The target was a thioredoxin from Planococcaceae, a member of a family of small redox proteins, and the sequence used may represent one domain of it. The site comprised a methionine-bearing loop, a neighbouring helical stretch with the strand end just before it, and a second loop. The binder was a nanobody (VHH) of 118 residues. All structures and outcomes described here were computed, and none was measured.

Target sequence: MEEWSIDQWNKERTNTEQTALFVYTTMCGTCQVAEKMLAIIQTMRPNLRIGKINVQFASQLVEQYKIESVPCLLVEKQGNMEQKLYAFQSVPYLLEIFDKKTLT

Starting binder sequence: QVQLQESGGGLVQAGGSLRLSCAASGYSLSGYNAGWYRQAPGKEREFVAAIMVNGFTIYADSVKGRFTISRDNAKNTVYLQMNSLKPEDTAVYYCAAQNHLNPEERYWGQGTQVTVSS

A model of the two together, with the target as the first chain:
């Protein structure tokens, strides 16, 4: 999973039909578990654009998206915020989020 | 090299409060993410709370709402205010500092015992 700057996130979200950003810290173990789940998803969906950003460099995003904790997954479709996740649950759950067609 | 020293542990009754301190020497903590971990006998060390360089705070679910992490740059010190203490909070509490640009550079304190009696 590629490390993204805020500028990279904005480029990806505007140029890609579906984009996700994983917001994390290296201070907690639940972030490592969440990252492993997303790595499995990228293997299963290799064209899915998922980046990661360390929360310490993401103050603008924290304020913009009202991020309250990490791990956190931001999911956008066609530049629109679809979901902000804190509970990663399982790989099948995350796949449903990415495979789900949401128009509203 | 960052050296960390915890203090403020002790024996407290359930429902009570303690404030842990972690004083750093060697470098300023301003370049480090800081956190608290704890280890109960026979258990693995577990995450309690962290404060990032940019001020973002993170808490384990088991302590959210009861514990508050903070830092004082002038004193080069990180604090953990522990309120509404429970017997299951009994552990050795360790301070940690992690270089925010190099996560593999991490330092640990020696630990301070917190014991919560029922």
């Amino acid at each position: 999973m590629e490390e993204w700057s805020i500028d990279q996130w904005n480029k990806e979200r505007t140029n890609t039909e579906q984009t996700a950003l994983f917001v994390y810290t290296t201070m907690c173990g639940t972030c490592q578990v969440a990252e492993k789940m997303l790595a499995i998803i990228q293997t299963m969906r290799p064209n899915l654009r998922i980046g990661k950003i360390n929360v310490q460099f993401a103050s603008q995003l924290v304020e913009q998206y009202k991020i309250e904790s990490v791990p956190c997954l931001l999911v956008e479709k066609q530049g629109n915020m679809e979901q902000k996740l804190y509970a990663f649950q399982s790989v099948p759950y995350l796949l449903e989020i990415f495979d789900k067609k949401t128009l509203t | 090299q960052v050296q960390l020293q915890e203090s403020g542990g002790g024996l407290v009754q359930a429902g009570g409060s303690l404030r842990l301190s972690c004083a750093a020497s060697g470098y300023s903590l301003s370049g480090y993410n800081a956190g608290w971990y704890r280890q109960a006998p026979g258990k693995e060390r577990e995450f309690v709370a962290a404060i990032m360089v940019n001020g973002f705070t993170i808490y384990a679910d088991s302590v959210k709402g009861r514990f508050t992490i903070s830092r004082d740059n002038a004193k080069n010190t990180v604090y953990l205010q522990m309120n509404s203490l429970k017997p299951e909070d009994t552990a050795v509490y360790y301070c940690a500092a992690q270089n925010h640009l190099n996560p593999e550079e991490r330092y640990w304190g020696q630990g301070t015992q917190v014991t919560v009696s029922s």

Residues were numbered sequentially along each chain, not by an antibody scheme. In the starting model, binder Asn33, Tyr37, Phe47, Ala50, Met52 and Gln98 surrounded target Met27. The binder's CDR2 lay against the helical stretch and second loop, while its CDR3 reached target Thr26, Gln56 and Phe57. Every mutation was made in the binder and compared with the running best, initially the starting design.

With tyrosine in place of Gln98, in CDR3, the predicted affinity for the target fell sharply. The glutamine had hydrogen-bonded to target Thr26 and packed against target Met27, whereas the variant could not be placed with confidence. A rigid aromatic ring was probably unable to reproduce the amide's bond in that space.

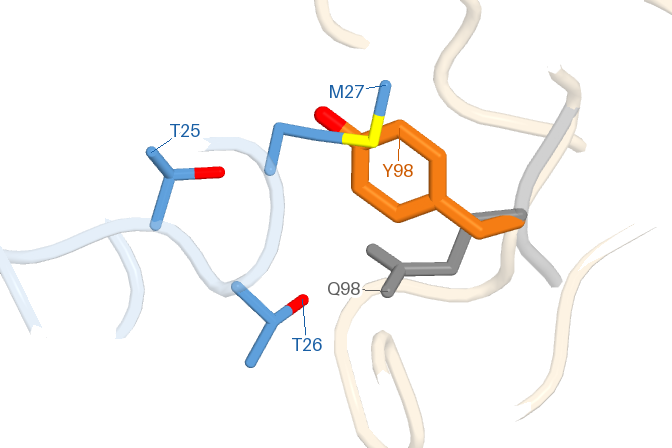
Tyrosine in place of Gln98 near target Thr25, Thr26 and Met27, with the old side chain gray, the new one orange and target residues blue. These views use one predicted model apiece and draw its polar contacts as dashes; the description keeps to bonds found in a majority of the models.

As a result of lysine in place of Gly35, in CDR1, computed affinity decreased greatly. The glycine had only grazed target Met27, and no reliable pose emerged with lysine. The absence of a side chain may have left room for the methionine, which a long, charged residue would crowd.

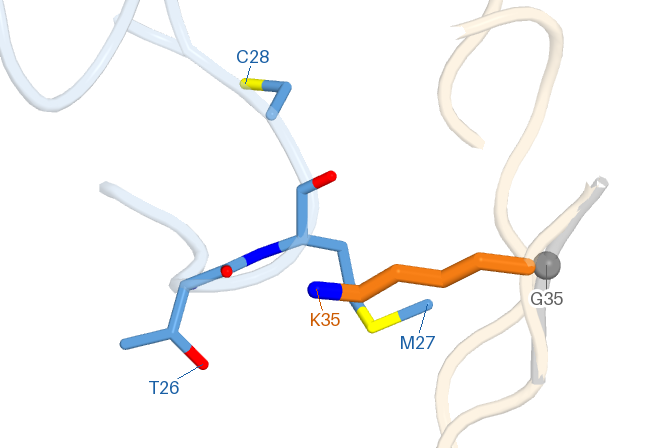
Lysine in place of Gly35, overlaid on the earlier pose beside target Thr26, Met27 and Cys28.

The variant with leucine in place of Phe56, in CDR2, behaved in the model as a severely compromised binder. The ring had lain against target Val55, Val62 and the loop from Ile67 to Val70. The variant's position was uncertain, suggesting that a smaller, branched side chain could not cover this broad patch despite being hydrophobic.

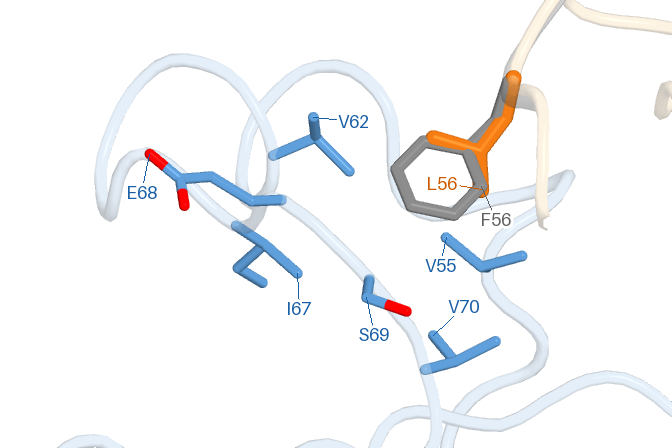
Leucine in place of Phe56, overlaid on the earlier pose among target Val55, Val62 and Ile67 to Val70.

Scoring methionine in place of Asn54, also in CDR2, suggested better binding, and this variant became the running best. The asparagine had hydrogen-bonded to target Ser59 and the backbone of target Val55, and rested on target Gln56. Methionine simply packed on target Val55. Nearby, binder Met52 shifted from target Val55 to Thr25 and Gln56, and binder Phe47 reached target Gly29. Binder Asn33 lost its bond to target Gln56, and binder Ile58 left target Thr25. The gain may have reflected this wider repacking as much as the new side chain.

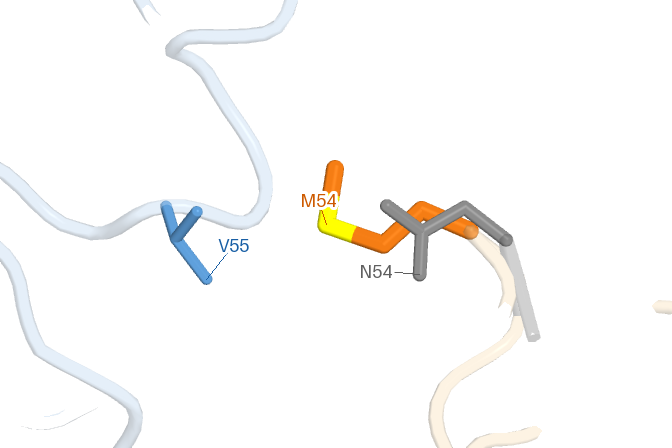
Methionine in place of Asn54, beside target Val55.

When tyrosine in place of Gln98 was tried on the Met54 background, predicted recognition of the target was much poorer. The glutamine had kept its contacts with target Thr26 and Met27, and the variant again lacked a dependable pose. The change in CDR2 had apparently made the ring no easier to accommodate.

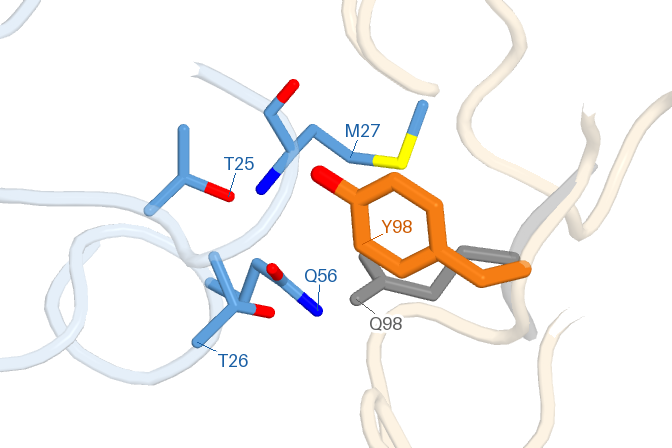
Tyrosine in place of Gln98, overlaid on the earlier pose near target Thr26, Met27 and Gln56.

With isoleucine in place of Met52, in CDR2, modelled affinity dropped steeply. Methionine had packed against target Thr25, Met27 and Gln56, but isoleucine only brushed target Thr25 and Val55. Binder Met54 picked up target Ser59, while binder Pro103 lost a contact with target Phe57. The shorter, branched side chain seemed unable to reach target Met27.

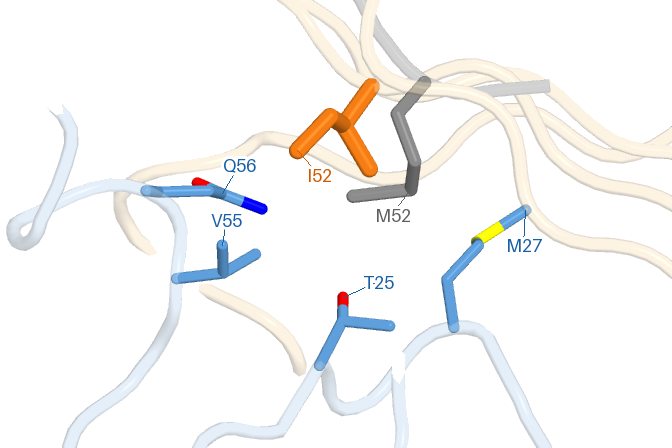
Isoleucine in place of Met52, with target Thr25, Met27, Val55 and Gln56.

Histidine in place of Ile58, in CDR2, caused a large decrease in predicted affinity. Isoleucine had rested on target Cys28 and Val70, and the variant found no well-defined position. A polar ring was plausibly a poor match for these nonpolar side chains.

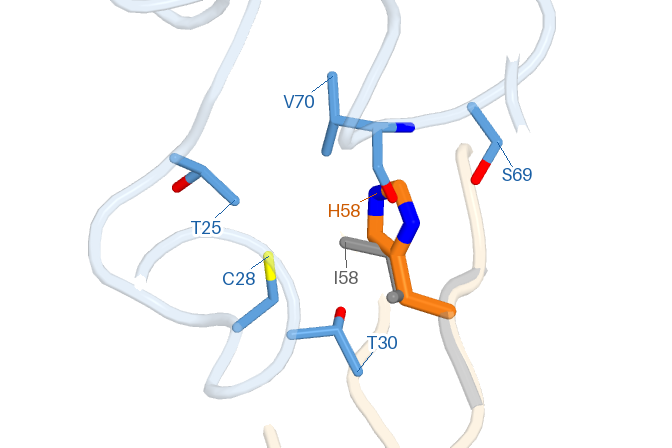
Histidine in place of Ile58, overlaid on the earlier pose near target Thr25, Cys28 and Val70.

The variant with valine in place of Arg106, in CDR3, was predicted to be a far weaker binder. Arginine had donated a hydrogen bond to the backbone of target Thr26, which the short, nonpolar side chain of valine cannot do. That loss may explain why no trustworthy pose was obtained.

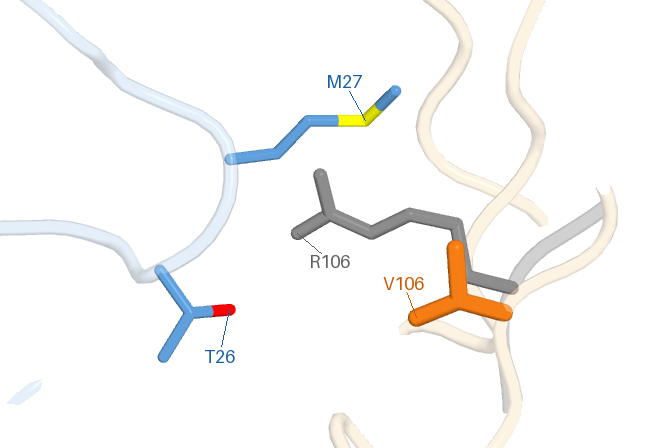
Valine in place of Arg106, with target Thr26 and Met27.

Scoring valine in place of Asn99, in CDR3, suggested essentially unchanged binding, and the mutation was not kept. Both side chains made only marginal contact with target Gln56, consistent with a peripheral position. Binder Leu101 came to pack on target Phe57 without evident benefit.

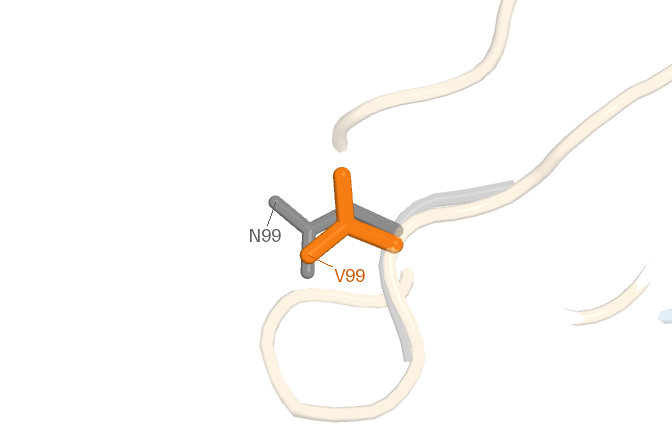
Valine in place of Asn99, with no target residue close enough to be drawn.

In the variant with glycine in place of Ile58, computed recognition of the target was far poorer. The side chain that had met target Cys28 and Val70 was gone, and the binder's placement became uncertain. Together with the histidine result, this implied a need for nonpolar bulk here.

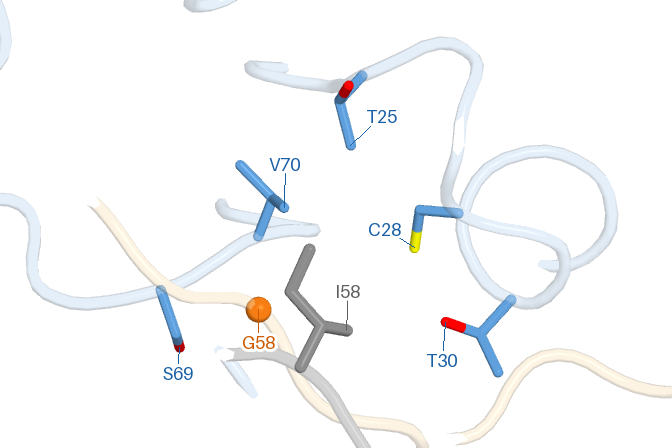
Glycine in place of Ile58, with target Thr25, Cys28 and Val70.

With tryptophan in place of Gln98, predicted affinity fell heavily. As with tyrosine, no credible pose replaced the one in which glutamine engaged target Thr26 and Met27. Both aromatic residues can donate a hydrogen bond, so their size and geometry were the likelier obstacles.

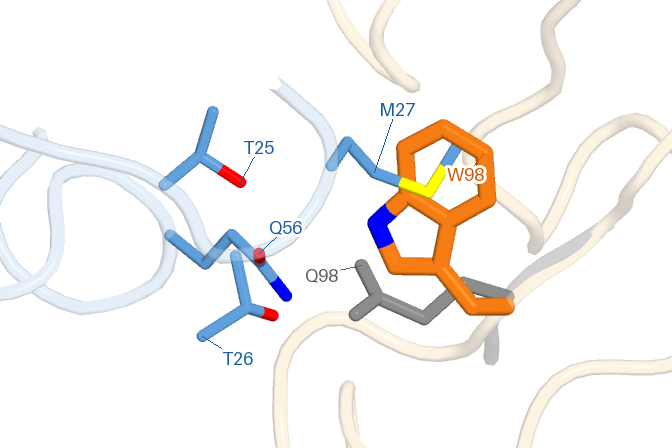
Tryptophan in place of Gln98, overlaid on the earlier pose near target Thr26, Met27 and Gln56.

As a result of threonine in place of Met52, modelled affinity decreased drastically. Methionine had spanned target Thr25, Met27 and Gln56, while the variant could not be positioned reliably. Threonine branches close to the backbone like isoleucine, and being smaller and polar, it probably filled the space even less well.

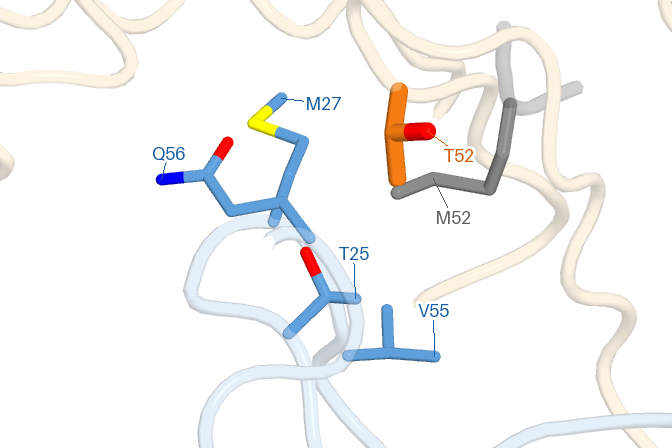
Threonine in place of Met52, with target Thr25, Met27, Val55 and Gln56.

The variant with threonine in place of His100, in CDR3, behaved as an improved binder in the prediction and became the running best. Both residues packed on target Gln56 and hydrogen-bonded to it through their backbone, so the differences lay elsewhere. Binder Asn33 regained its bond to target Gln56 at the expense of packing on target Met27, and binder Met54 also reached Gln56. Binder Met52 moved from target Gln56 back to Val55, and binder Phe47 left target Gly29. The compact threonine may have let its neighbours settle around the target glutamine.

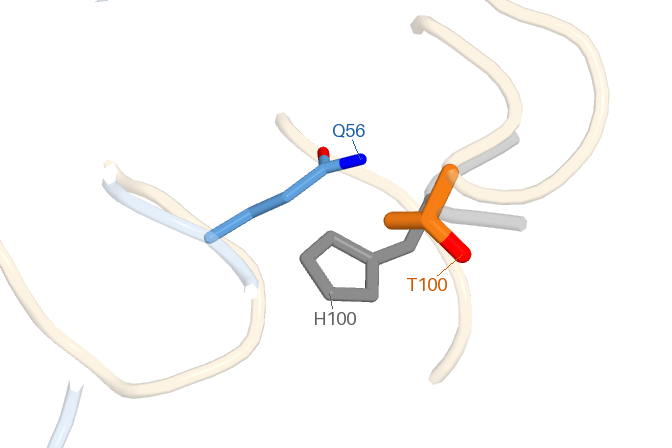
Threonine in place of His100, beside target Gln56.

Scoring phenylalanine in place of Leu101, in CDR3, suggested about the same binding, and the running best was retained. Neither residue touched the target consistently on this background, so the larger hydrophobic surface presumably went unused.

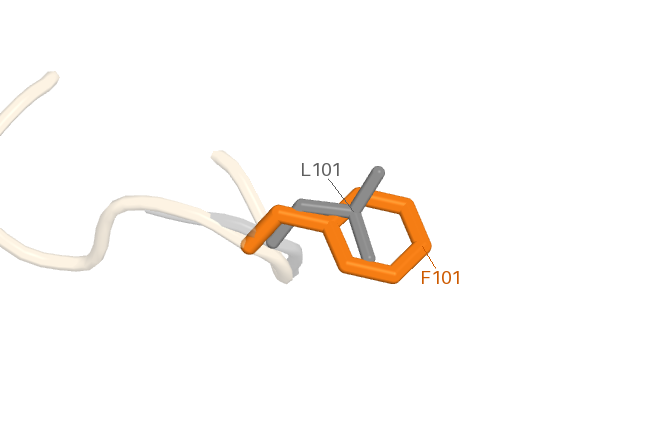
Phenylalanine in place of Leu101, with no target residue near enough to be shown.

In the variant with tyrosine in place of Met52, predicted recognition was much poorer. Methionine had fitted against target Met27 and Val55, and tyrosine yielded no convincing pose. Since smaller and larger replacements had both fared badly, the site appeared to require a long, slender, flexible side chain.

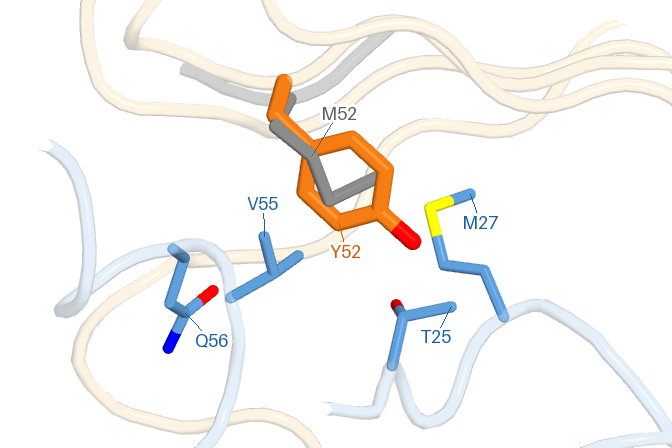
Tyrosine in place of Met52, overlaid on the earlier pose near target Met27, Val55 and Gln56.

With leucine in place of Thr100, computed affinity fell. The backbone bond and packing with target Gln56 persisted, but binder Met54 lost its contact with that residue. Leucine, like histidine, is bulkier than threonine and may have hindered close packing around the glutamine.

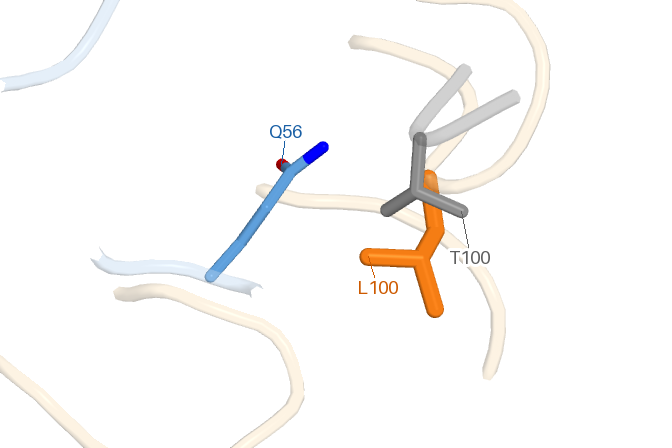
Leucine in place of Thr100, beside target Gln56.

Leucine in place of Met54 brought a large decrease in predicted affinity. Methionine had by then settled on target Gln56 and Ser59, whereas leucine packed on target Val55. Binder Thr100, Met52 and Ile58 lost their packing on target Gln56, Val55 and Thr25, respectively. New contacts of binder Phe47 with target Gly29 and binder Ile58 with target Cys28 did not compensate. Hydrophobicity alone seemed insufficient, although the contacts did not fully explain the loss, since Met54 had first been favoured in a similar arrangement.

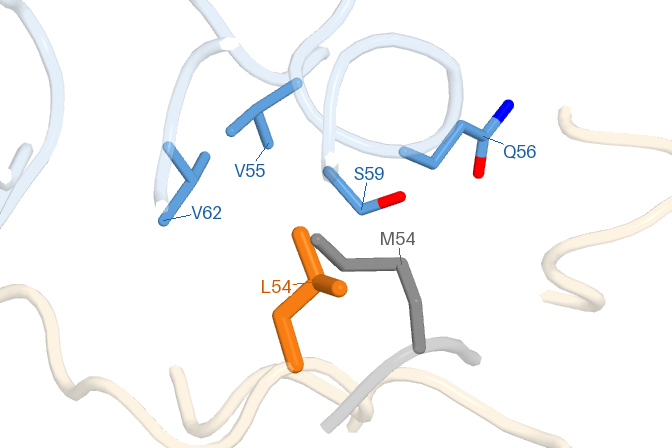
Leucine in place of Met54, with target Val55, Gln56, Ser59 and Val62.

The variant with asparagine in place of Pro103, in CDR3, was modelled as an improved binder and became the running best. Proline had scarcely reached target Thr26. Asparagine packed against it and hydrogen-bonded to the target's Thr26, Asn54 and Gln56. Its amide, both a donor and an acceptor, probably helped by bridging these polar residues on separate segments of the site.

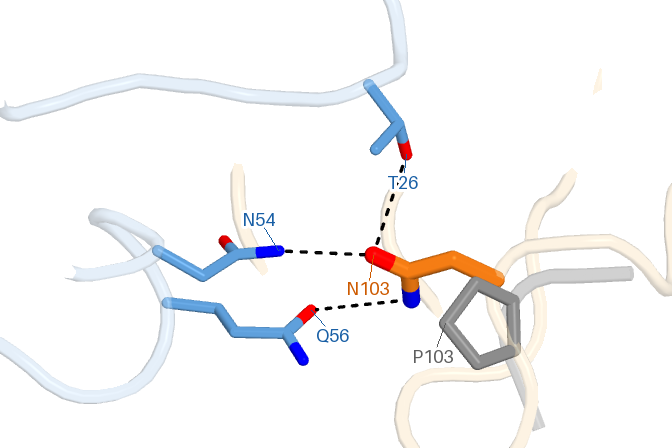
Asparagine in place of Pro103, with target Thr26, Asn54 and Gln56.

Scoring asparagine in place of Met54, a return to the starting residue, suggested roughly unchanged binding, and methionine was kept. Where methionine had packed on target Gln56 and Ser59, asparagine hydrogen-bonded to target Ser59 and the backbone of target Val55 and Gln56, while still resting on Gln56. Binder Asn103, however, lost its bond to target Thr26. The earlier advantage of methionine therefore appeared to depend on the rest of the binder.

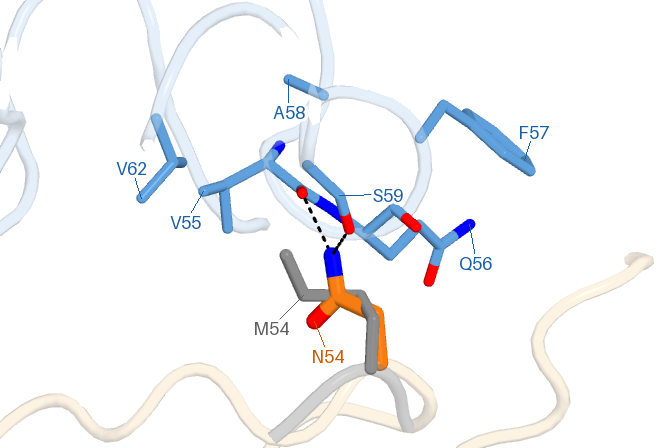
Asparagine in place of Met54, with target Val55, Gln56, Phe57 and Ser59.

The best design overall carried methionine in place of Asn54, threonine in place of His100 and asparagine in place of Pro103. It was predicted to bind far better than the starting design, and its interface was modelled with confidence.

Final binder sequence: QVQLQESGGGLVQAGGSLRLSCAASGYSLSGYNAGWYRQAPGKEREFVAAIMVMGFTIYADSVKGRFTISRDNAKNTVYLQMNSLKPEDTAVYYCAAQNTLNNEERYWGQGTQVTVSS

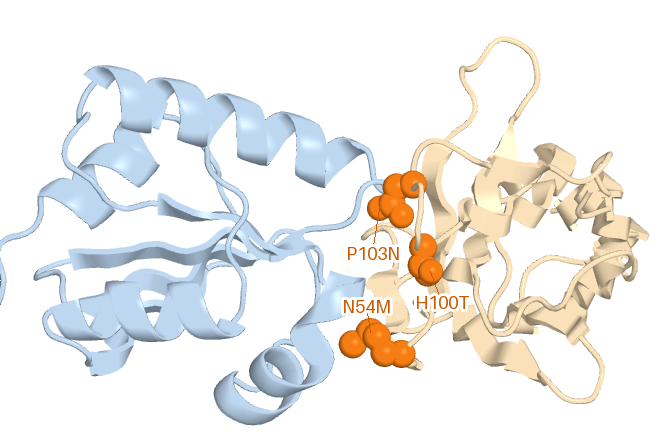
The final complex, with the target pale blue, the binder pale orange and the side chains that differ from the start shown as orange spheres.

Taken together, the predictions favoured a binder that enclosed target Met27, using a flexible methionine at position 52 and glutamine at 98, with glycine at 35 leaving room. Binder Tyr37, Phe47 and Ala50 completed this enclosure but were not varied. The target patch from Val55 and Val62 to Val70 was best served by a broad aromatic ring at binder position 56 and an aliphatic side chain at 58. Target Thr26 and Gln56 called for hydrogen-bonding partners, supplied by binder Asn33, Gln98, Asn103, Arg106 and the backbone of a compact Thr100. Binder position 54 ultimately accepted methionine or asparagine, while the changes tried at 99 and 101 made little difference. The predictions argued against aromatic rings at binder positions 52 and 98, short branched residues at 52, lysine at 35, leucine at 54, 56 or 100, histidine or glycine at 58, and valine at 106.